# A nanobody against a Denitrovibrio PAS domain-containing protein

The starting design is a 113-residue nanobody (VHH) that lies across the strands and neighboring loops of its target, a PAS domain-containing protein from Denitrovibrio. All structures and effects on binding here are model predictions, and none has been tested experimentally.

Target sequence: MDDVCGAMVQMDLDGRIISWNQSAENILGFKEEEVLGINGVQNIFVNNVGDEDMLDVAKTGEVYYSFESYVRNSNGEMQPVALVTSPISDEEGTVTGVTILISNILLI

Starting nanobody: QVQLQESGGGLVQAGGSLRLSCAASGNSGVLLIMGWYRQAPGKEREFVAAIALNGQTKYADSVKGRFTISRDNAKNTVYLQMNSLKPEDTAVYYCASLLFPYWGQGTQVTVSS

Computed backbone of the complex, before any changes:
Amino acid sequence: MDDVCGAMVQMDLDGRIISWNQSAENILGFKEEEVLGINGVQNIFVNNVGDEDMLDVAKTGEVYYSFESYVRNSNGEMQPVALVTSPISDEEGTVTGVTILISNILLI
Amino acid sequence: QVQLQESGGGLVQAGGSLRLSCAASGNSGVLLIMGWYRQAPGKEREFVAAIALNGQTKYADSVKGRFTISRDNAKNTVYLQMNSLKPEDTAVYYCASLLFPYWGQGTQVTVSS
């Protein structure tokens, strides 16, 4: 078992989920079929604090690091996670979306 | 795939200092957040400190002001400077990658009174 896969979610710049891997299901509880096309910012990656919007940071081309963000899981609970967001760019270098890497490894 | 190897553990008197190192090898381009955890006998593994690629850090309350995490990205190495050590810091210390969850084998730190 040499291939460890981190939890990975991709969204477009409107916040619609375009990919959701098995590790994301294990951590947050949603199956991919339940979330594809749904607005992830409004339903899962809810900003409950005055921090910058991850989509706004991605539009600048920057990588965003968070040791403690709160995301909504399939039980409706706000779950602490570490996350990193990286912009997705098209062939012309224009940002079209964001990749979100997520960990529930406890930071307590 | 990444391999993590800790070093620098040992026996030290209370009030003393140690510096742990964690060398990463393999596909190290995915080491965006690295951390230290520790596990004392019979206890759950607990968070100690983390550092992001951009230098941001986070510490457990029990080690704030005494421990410092740092990284040398050119060497793919993360360090934990442990000062003012207490017997309750005695544990096996593990280096970890948080987002792509790899773990080292651990290094023993023993603090005698």

Numbering runs sequentially along each chain, without an antibody scheme. The binder's CDR1 covers target Val84, while CDR2 sits against target Tyr65 and Phe67, with binder Lys58 forming a salt bridge to target Glu68. CDR3 follows the target strand from Leu101 to Ser103, and framework residues Tyr37 and Phe47 meet the target's Ile105 to Ile108 tail. Replacements are always in the binder, and each variant is built on and compared with the running best.

## 1. Positions 29, 53 and 98

The first variant combines p.Gly29Glu, p.Leu53Lys and p.Leu98Ile. Gly29 has no steady contact, Leu53 touches target Tyr65, and Leu98 rests on target Ile105 and Leu107 while its backbone hydrogen-bonds to target Ser103. Predicted binding is stronger, and all three are carried forward.

Glu29 reaches target Leu101, Lys53 stays on Tyr65, and Ile98 keeps the backbone bond but loses its side-chain packing in this model. Binder Lys58 gains a hydrogen bond to the target Leu107 backbone. The added contacts may help, though no single replacement can be credited.

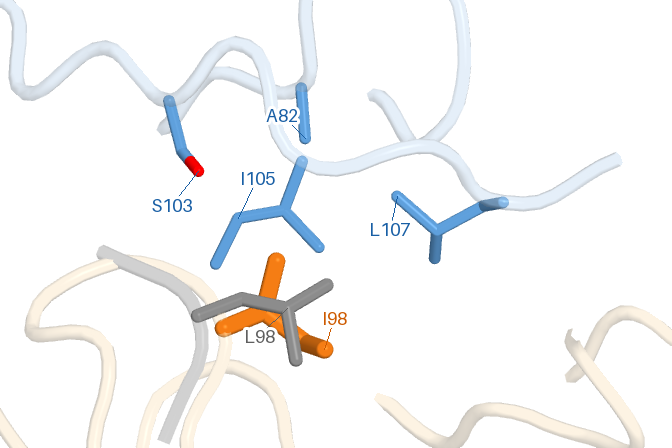
Close-up of p.Leu98Ile near target Ser103, Ile105 and Leu107, with the old side chain gray, the new one orange and target residues blue. Only one of the repeated predictions is pictured each time, with dashes for its possible hydrogen bonds; some don't hold up in repeat predictions, and the text doesn't count them.

## 2. Positions 99 and 100

In CDR3, p.Leu99Arg and p.Phe100Leu alter neighbors that both touch target Leu101, with Leu99 also covering target Val84. The pair is computed to be unfavorable.

Arg99 hydrogen-bonds to target Ala7, Ile102 and Ser103, Leu100 meets target Val4 and Cys5, and the pose shifts. Binder positions 33 and 99 both leave Val84, suggesting that the polar bonds do not repay the lost hydrophobic cover.

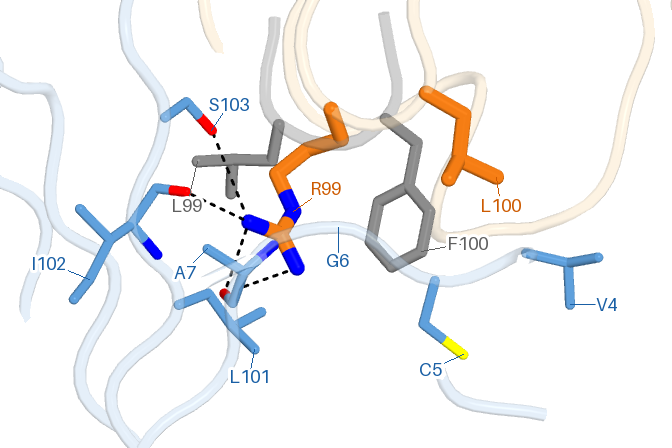
p.Leu99Arg and p.Phe100Leu beside target Val4, Cys5, Ala7 and Leu101 to Ser103.

## 3. Positions 50, 54 and 101

Next come p.Ala50Pro, p.Asn54His and p.Pro101Leu, whose original residues touch target Phe67, Tyr65 and Ile105, respectively. The predicted effect is strongly negative.

Those contacts survive, Pro50 adds target Leu107, and His54 hydrogen-bonds to Tyr65, so the contacts do not explain the result. Adding one proline and removing another might disturb the binder's backbone.

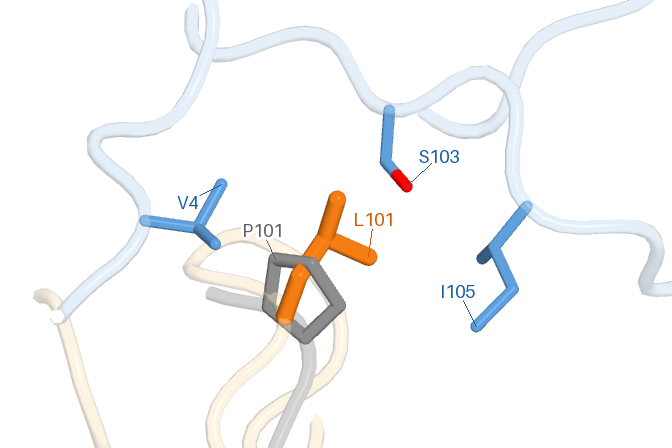
p.Pro101Leu with target Val4, Ser103 and Ile105.

## 4. Positions 99 and 100

With p.Leu99Pro and p.Phe100Tyr, the variant again changes the residues on target Leu101, including the leucine over target Val84. It is predicted to destabilize the complex greatly.

Pro99 retains only Leu101, and Tyr100 meets target Cys5. The binder shifts, and its Phe47 leaves target Leu107 and Ile108. Proline's restricted backbone may be a poor fit beside the target strand.

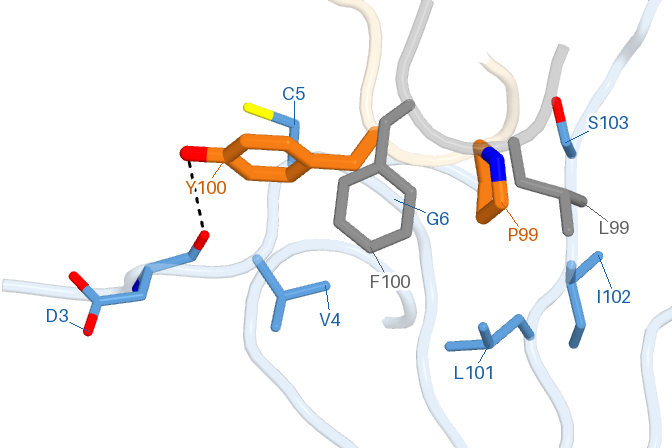
p.Leu99Pro and p.Phe100Tyr near target Cys5 and Leu101 to Ser103.

## 5. Positions 54 and 99

Here p.Asn54Asp puts a charge beside target Tyr65, and p.Leu99Ala shortens the side chain on target Val84 and Leu101. Predicted binding is weaker.

Asp54 stays on Tyr65, but Ala99 only grazes the target and the pose moves. A methyl group is probably too small to cover this hydrophobic patch.

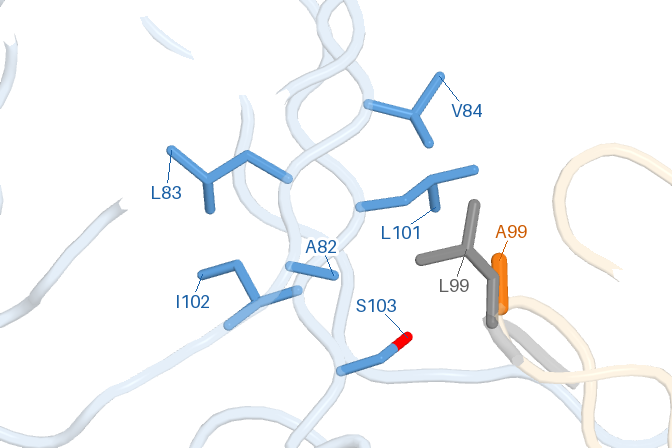
p.Leu99Ala facing target Val84, Leu101 and Ser103.

## 6. Positions 33, 58 and 99

This variant carries p.Ile33Leu, p.Lys58Asp and p.Leu99Arg. Ile33 spans target Phe67 and Val84, Lys58 pairs with target Glu68, and Leu99 covers target Val84 and Leu101. The combination is predicted to be highly deleterious.

No reliable binding arrangement emerges. Plausibly, Asp58 repels Glu68 while Arg99 brings charge to a nonpolar patch.

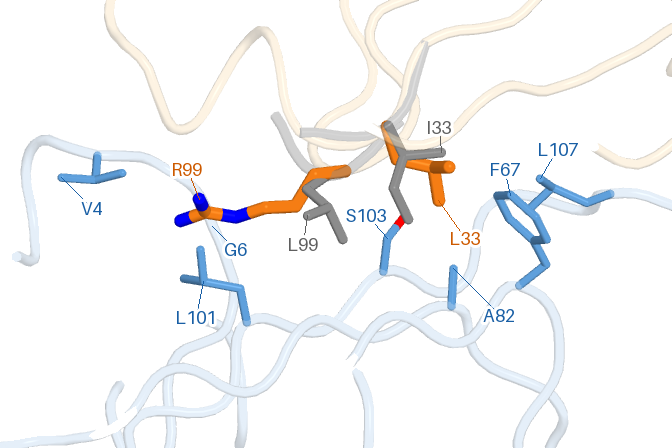
p.Leu99Arg and p.Ile33Leu laid onto the earlier design's pose, with target Phe67, Ala82 and Leu101.

## 7. Positions 32, 98 and 100

The replacements are p.Leu32Val, p.Ile98Lys and p.Phe100Ile. Leu32 touches target Tyr65 and Val84, Ile98 bonds through its backbone to target Ser103, and Phe100 touches target Leu101. Together they are computed to be very unfavorable.

The model cannot place this binder with confidence. Two smaller hydrophobic residues and a charge in nonpolar surroundings could each contribute.

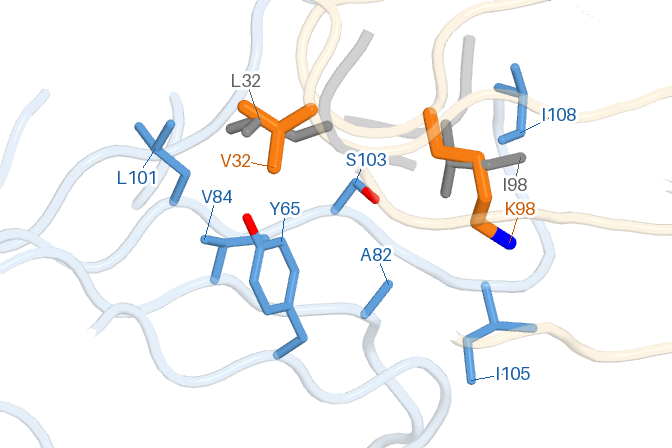
p.Ile98Lys and p.Leu32Val with target Tyr65, Val84, Ser103 and Ile105.

## 8. Positions 33 and 50

Both p.Ile33Met and p.Ala50Trp affect residues on target Phe67, and Ile33 also touches target Val84. The predicted effect is negative.

Met33 adds target Ala82 and Trp50 adds target Ile105. However, binder Phe47 loses target Leu107 and Ile108, and binder Lys58 loses its bond to Leu107. The bulky indole may crowd the tail away.

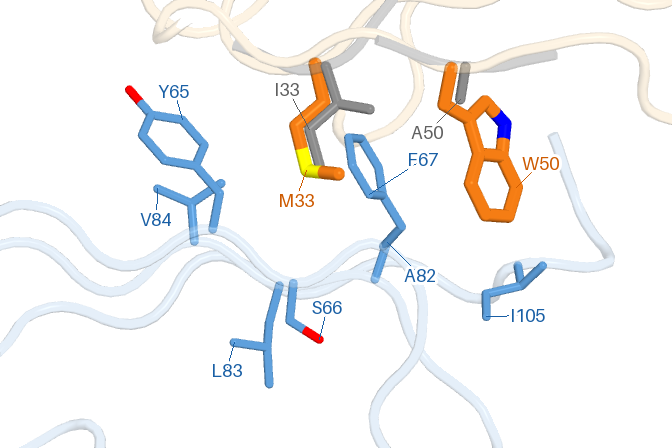
p.Ile33Met and p.Ala50Trp near target Phe67, Ala82, Val84 and Ile105.

## 9. Positions 28 and 99

Now p.Ser28Pro changes a residue with no steady contact, and p.Leu99Val trims the one on target Val84 and Leu101. The variant is predicted to stabilize the complex and becomes the running best.

Val99 keeps both partners and adds target Leu83, while Pro28 stays clear of the interface. Valine's compact, branched side chain may suit the strands, and proline may stiffen CDR1, but their effects are not separated.

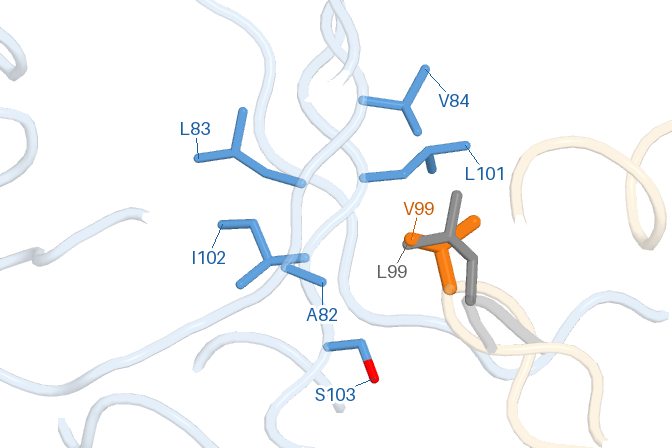
p.Leu99Val against target Leu83, Val84 and Leu101.

## 10. Positions 30 and 33

This variant pairs p.Val30Ala, at a position without steady contact, with p.Ile33Met, over target Phe67 and Val84. It is predicted to be neutral, so neither replacement is kept.

Met33 holds the same partners as isoleucine. That apparent tolerance points to Trp50 as the likelier problem in variant 8.

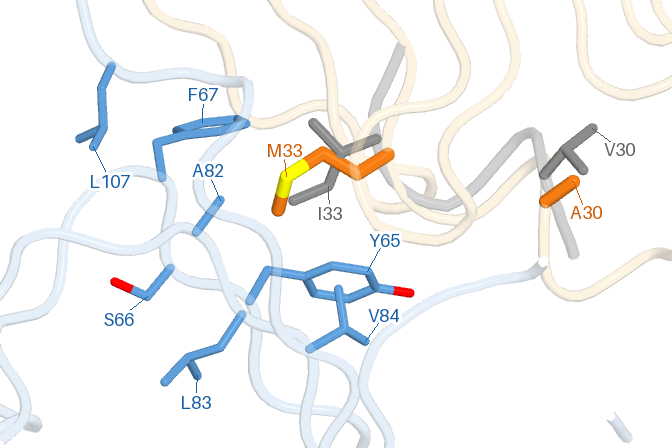
p.Ile33Met and p.Val30Ala with target Tyr65, Phe67 and Val84.

## 11. Positions 58 and 99

With p.Lys58Tyr, the binder gives up the lysine that touches target Phe67 and bonds to Glu68 and Leu107, while p.Val99Arg replaces the valine on target Leu83, Val84 and Leu101. Predicted binding is much weaker.

The placement becomes uncertain. Tyrosine cannot form the salt bridge, and arginine again seems ill suited to the hydrophobic patch.

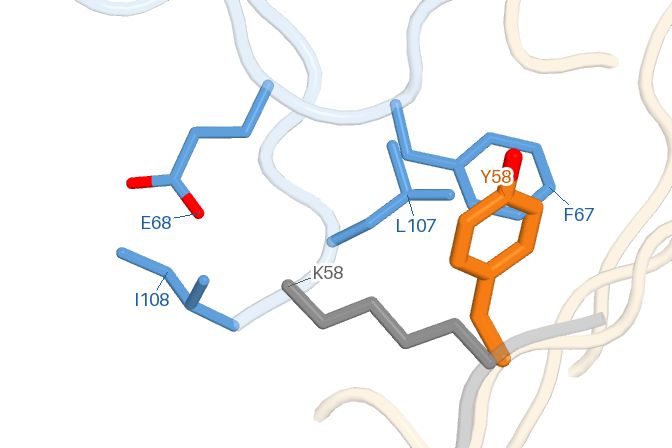
p.Lys58Tyr laid onto the earlier design's pose, near target Phe67, Glu68 and Leu107.

## 12. Positions 32 and 56

Here p.Leu32Ile reshapes the residue bridging target Tyr65 and Val84, and p.Gln56Met changes one on target Phe67. The result is computed to be unfavorable.

Met56 touches both aromatic rings, but Ile32 loses Tyr65 and binder Val99 loses Val84. Branching closer to the backbone may leave position 32 unable to span its two partners.

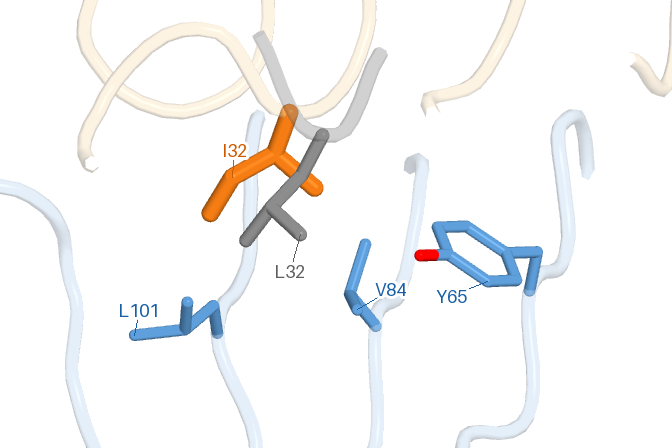
p.Leu32Ile with target Tyr65, Val84 and Leu101.

## 13. Positions 98 and 102

The next replacements are p.Ile98Ser and p.Tyr102Leu. In the running best, Ile98 lies against target Ile105 and Leu107, and Tyr102 just brushes target Asp3 and Val4. The variant is predicted to destabilize the complex severely.

Ser98 keeps the backbone bond to target Ser103 but none of the packing, Leu102 has no steady contact, and the pose shifts. The hydrogen bond alone appears insufficient.

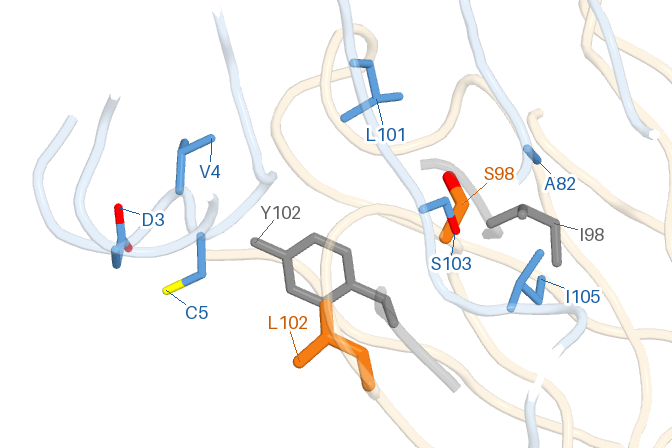
p.Ile98Ser and p.Tyr102Leu near target Asp3, Val4, Ser103 and Ile105.

## 14. Positions 56 and 98

In this variant, p.Gln56Phe sets a ring beside target Phe67, and p.Ile98Leu restores the starting residue by target Ser103, Ile105 and Leu107. The predicted effect is strongly negative.

Both positions keep their partners. Elsewhere, binder Leu32 loses target Tyr65, and binder Ala50 and Lys58 lose contacts with target Leu107. These indirect losses may matter, but they do not clearly explain so large a drop.

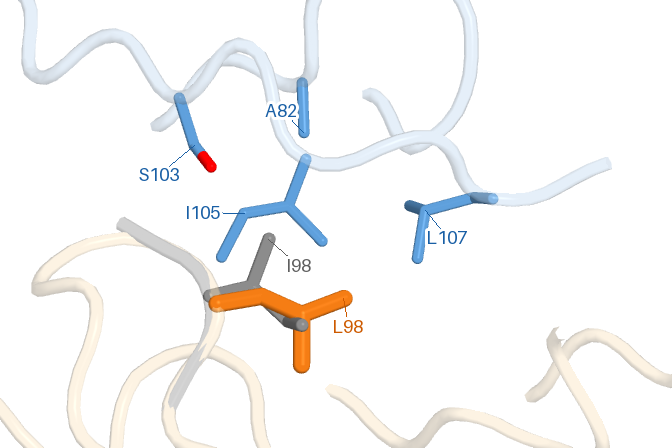
p.Ile98Leu beside target Ser103, Ile105 and Leu107.

## 15. Positions 32, 98 and 102

This combination joins p.Leu32Ile, at target Tyr65 and Val84, with p.Ile98Leu, at target Ile105 and Leu107, and p.Tyr102Gly, lightly touching target Asp3 and Val4. It is predicted to be highly deleterious.

Ile32 again loses Tyr65, Leu98 loses Leu107, and Gly102 makes no steady contact. The pose shifts, perhaps because packing thins in several places while glycine loosens CDR3.

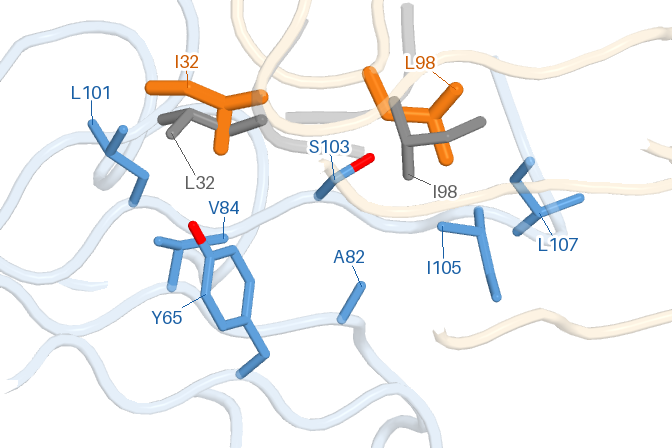
p.Ile98Leu and p.Leu32Ile with target Tyr65, Val84, Ile105 and Leu107.

## 16. Positions 58 and 101

Next, p.Lys58His replaces the partner of target Glu68 and Leu107, and p.Pro101Lys changes a residue now touching target Gly6. Predicted binding is far weaker.

His58 touches target Phe67 and Glu68 without the salt bridge or the bond to Leu107, and binder Lys101 only skims target Ile108. Shorter and mostly uncharged, histidine probably cannot do lysine's job.

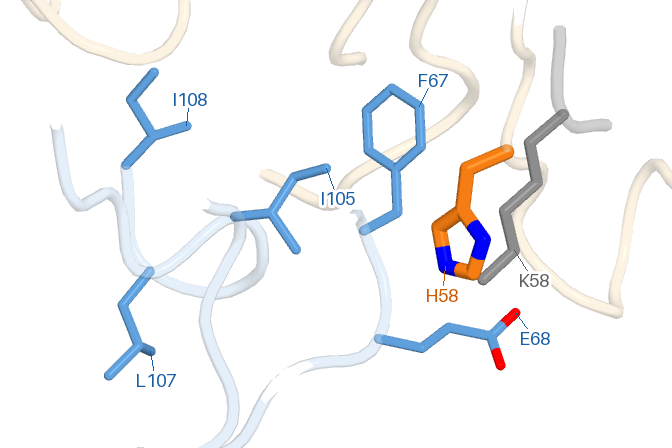
p.Lys58His near target Phe67, Glu68 and Leu107.

## 17. Positions 27, 53 and 54

This variant carries p.Asn27Met, p.Lys53Gly and p.Asn54Trp. Asn27 has no steady contact, while Lys53 and Asn54 both rest on target Tyr65. The set is computed to be very unfavorable.

No dependable pose is found. Removing one side chain and greatly enlarging its neighbor may spoil the fit around Tyr65.

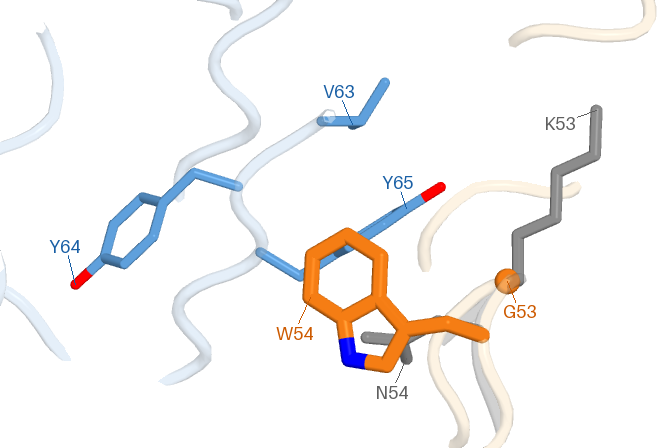
p.Asn54Trp and p.Lys53Gly laid onto the earlier design's pose, beside target Val63, Tyr64 and Tyr65.

## 18. Positions 27 and 57

Here p.Asn27Val changes a residue without steady contact, and p.Thr57Leu one that only grazes target Phe67. The pair is predicted to be beneficial, and both are kept.

Val27 still has no steady partner, and Leu57 remains marginal. Binder Pro101 gains contact with target Ile105, but the contacts offer little else to explain the improvement.

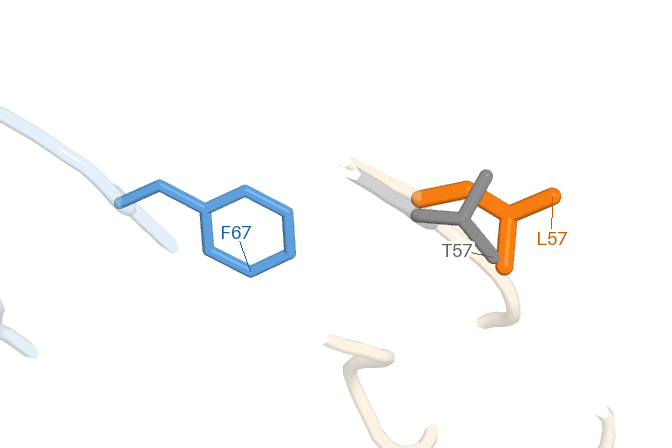
p.Thr57Leu next to target Phe67.

## The resulting design

Variant 18 is the best overall, with a confidently modelled interface and much stronger predicted binding than the start. It carries p.Asn27Val, p.Ser28Pro, p.Gly29Glu, p.Leu53Lys, p.Thr57Leu, p.Leu98Ile and p.Leu99Val.

Final nanobody: QVQLQESGGGLVQAGGSLRLSCAASGVPEVLLIMGWYRQAPGKEREFVAAIAKNGQLKYADSVKGRFTISRDNAKNTVYLQMNSLKPEDTAVYYCASIVFPYWGQGTQVTVSS

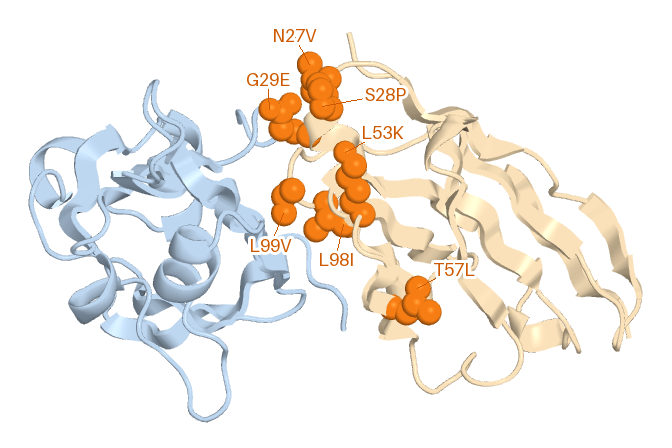
The final complex, with the target pale blue, the binder pale orange and side chains that differ from the start as orange spheres.

## What this target wants

The predictions favor closely fitted hydrophobic side chains over the target's strands. At binder position 99, that means valine on target Ala82 to Val84 and Leu101. At 98, it means isoleucine against target Ile105 and Leu107, with a backbone bond to Ser103. Leucine at binder 32 bridges target Tyr65 and Val84, while isoleucine or methionine at binder 33 covers target Phe67 and Val84.

They also favor binder Lys58, which links target Glu68 to the Leu107 backbone, and a small residue at binder 50. In the best design, binder Tyr37 bonds to the target Leu106 backbone and binder Phe47 holds target Leu107 and Ile108, an arrangement that many poorer variants lose.

Every variant changes several residues, so the cautions are inferences. The predictions disfavor arginine, proline or alanine at binder 99, polar residues at 98, valine or isoleucine at 32, loss of Lys58, and large aromatics at 50, 54 or 56. New contacts seem to offer little when they displace the existing packing.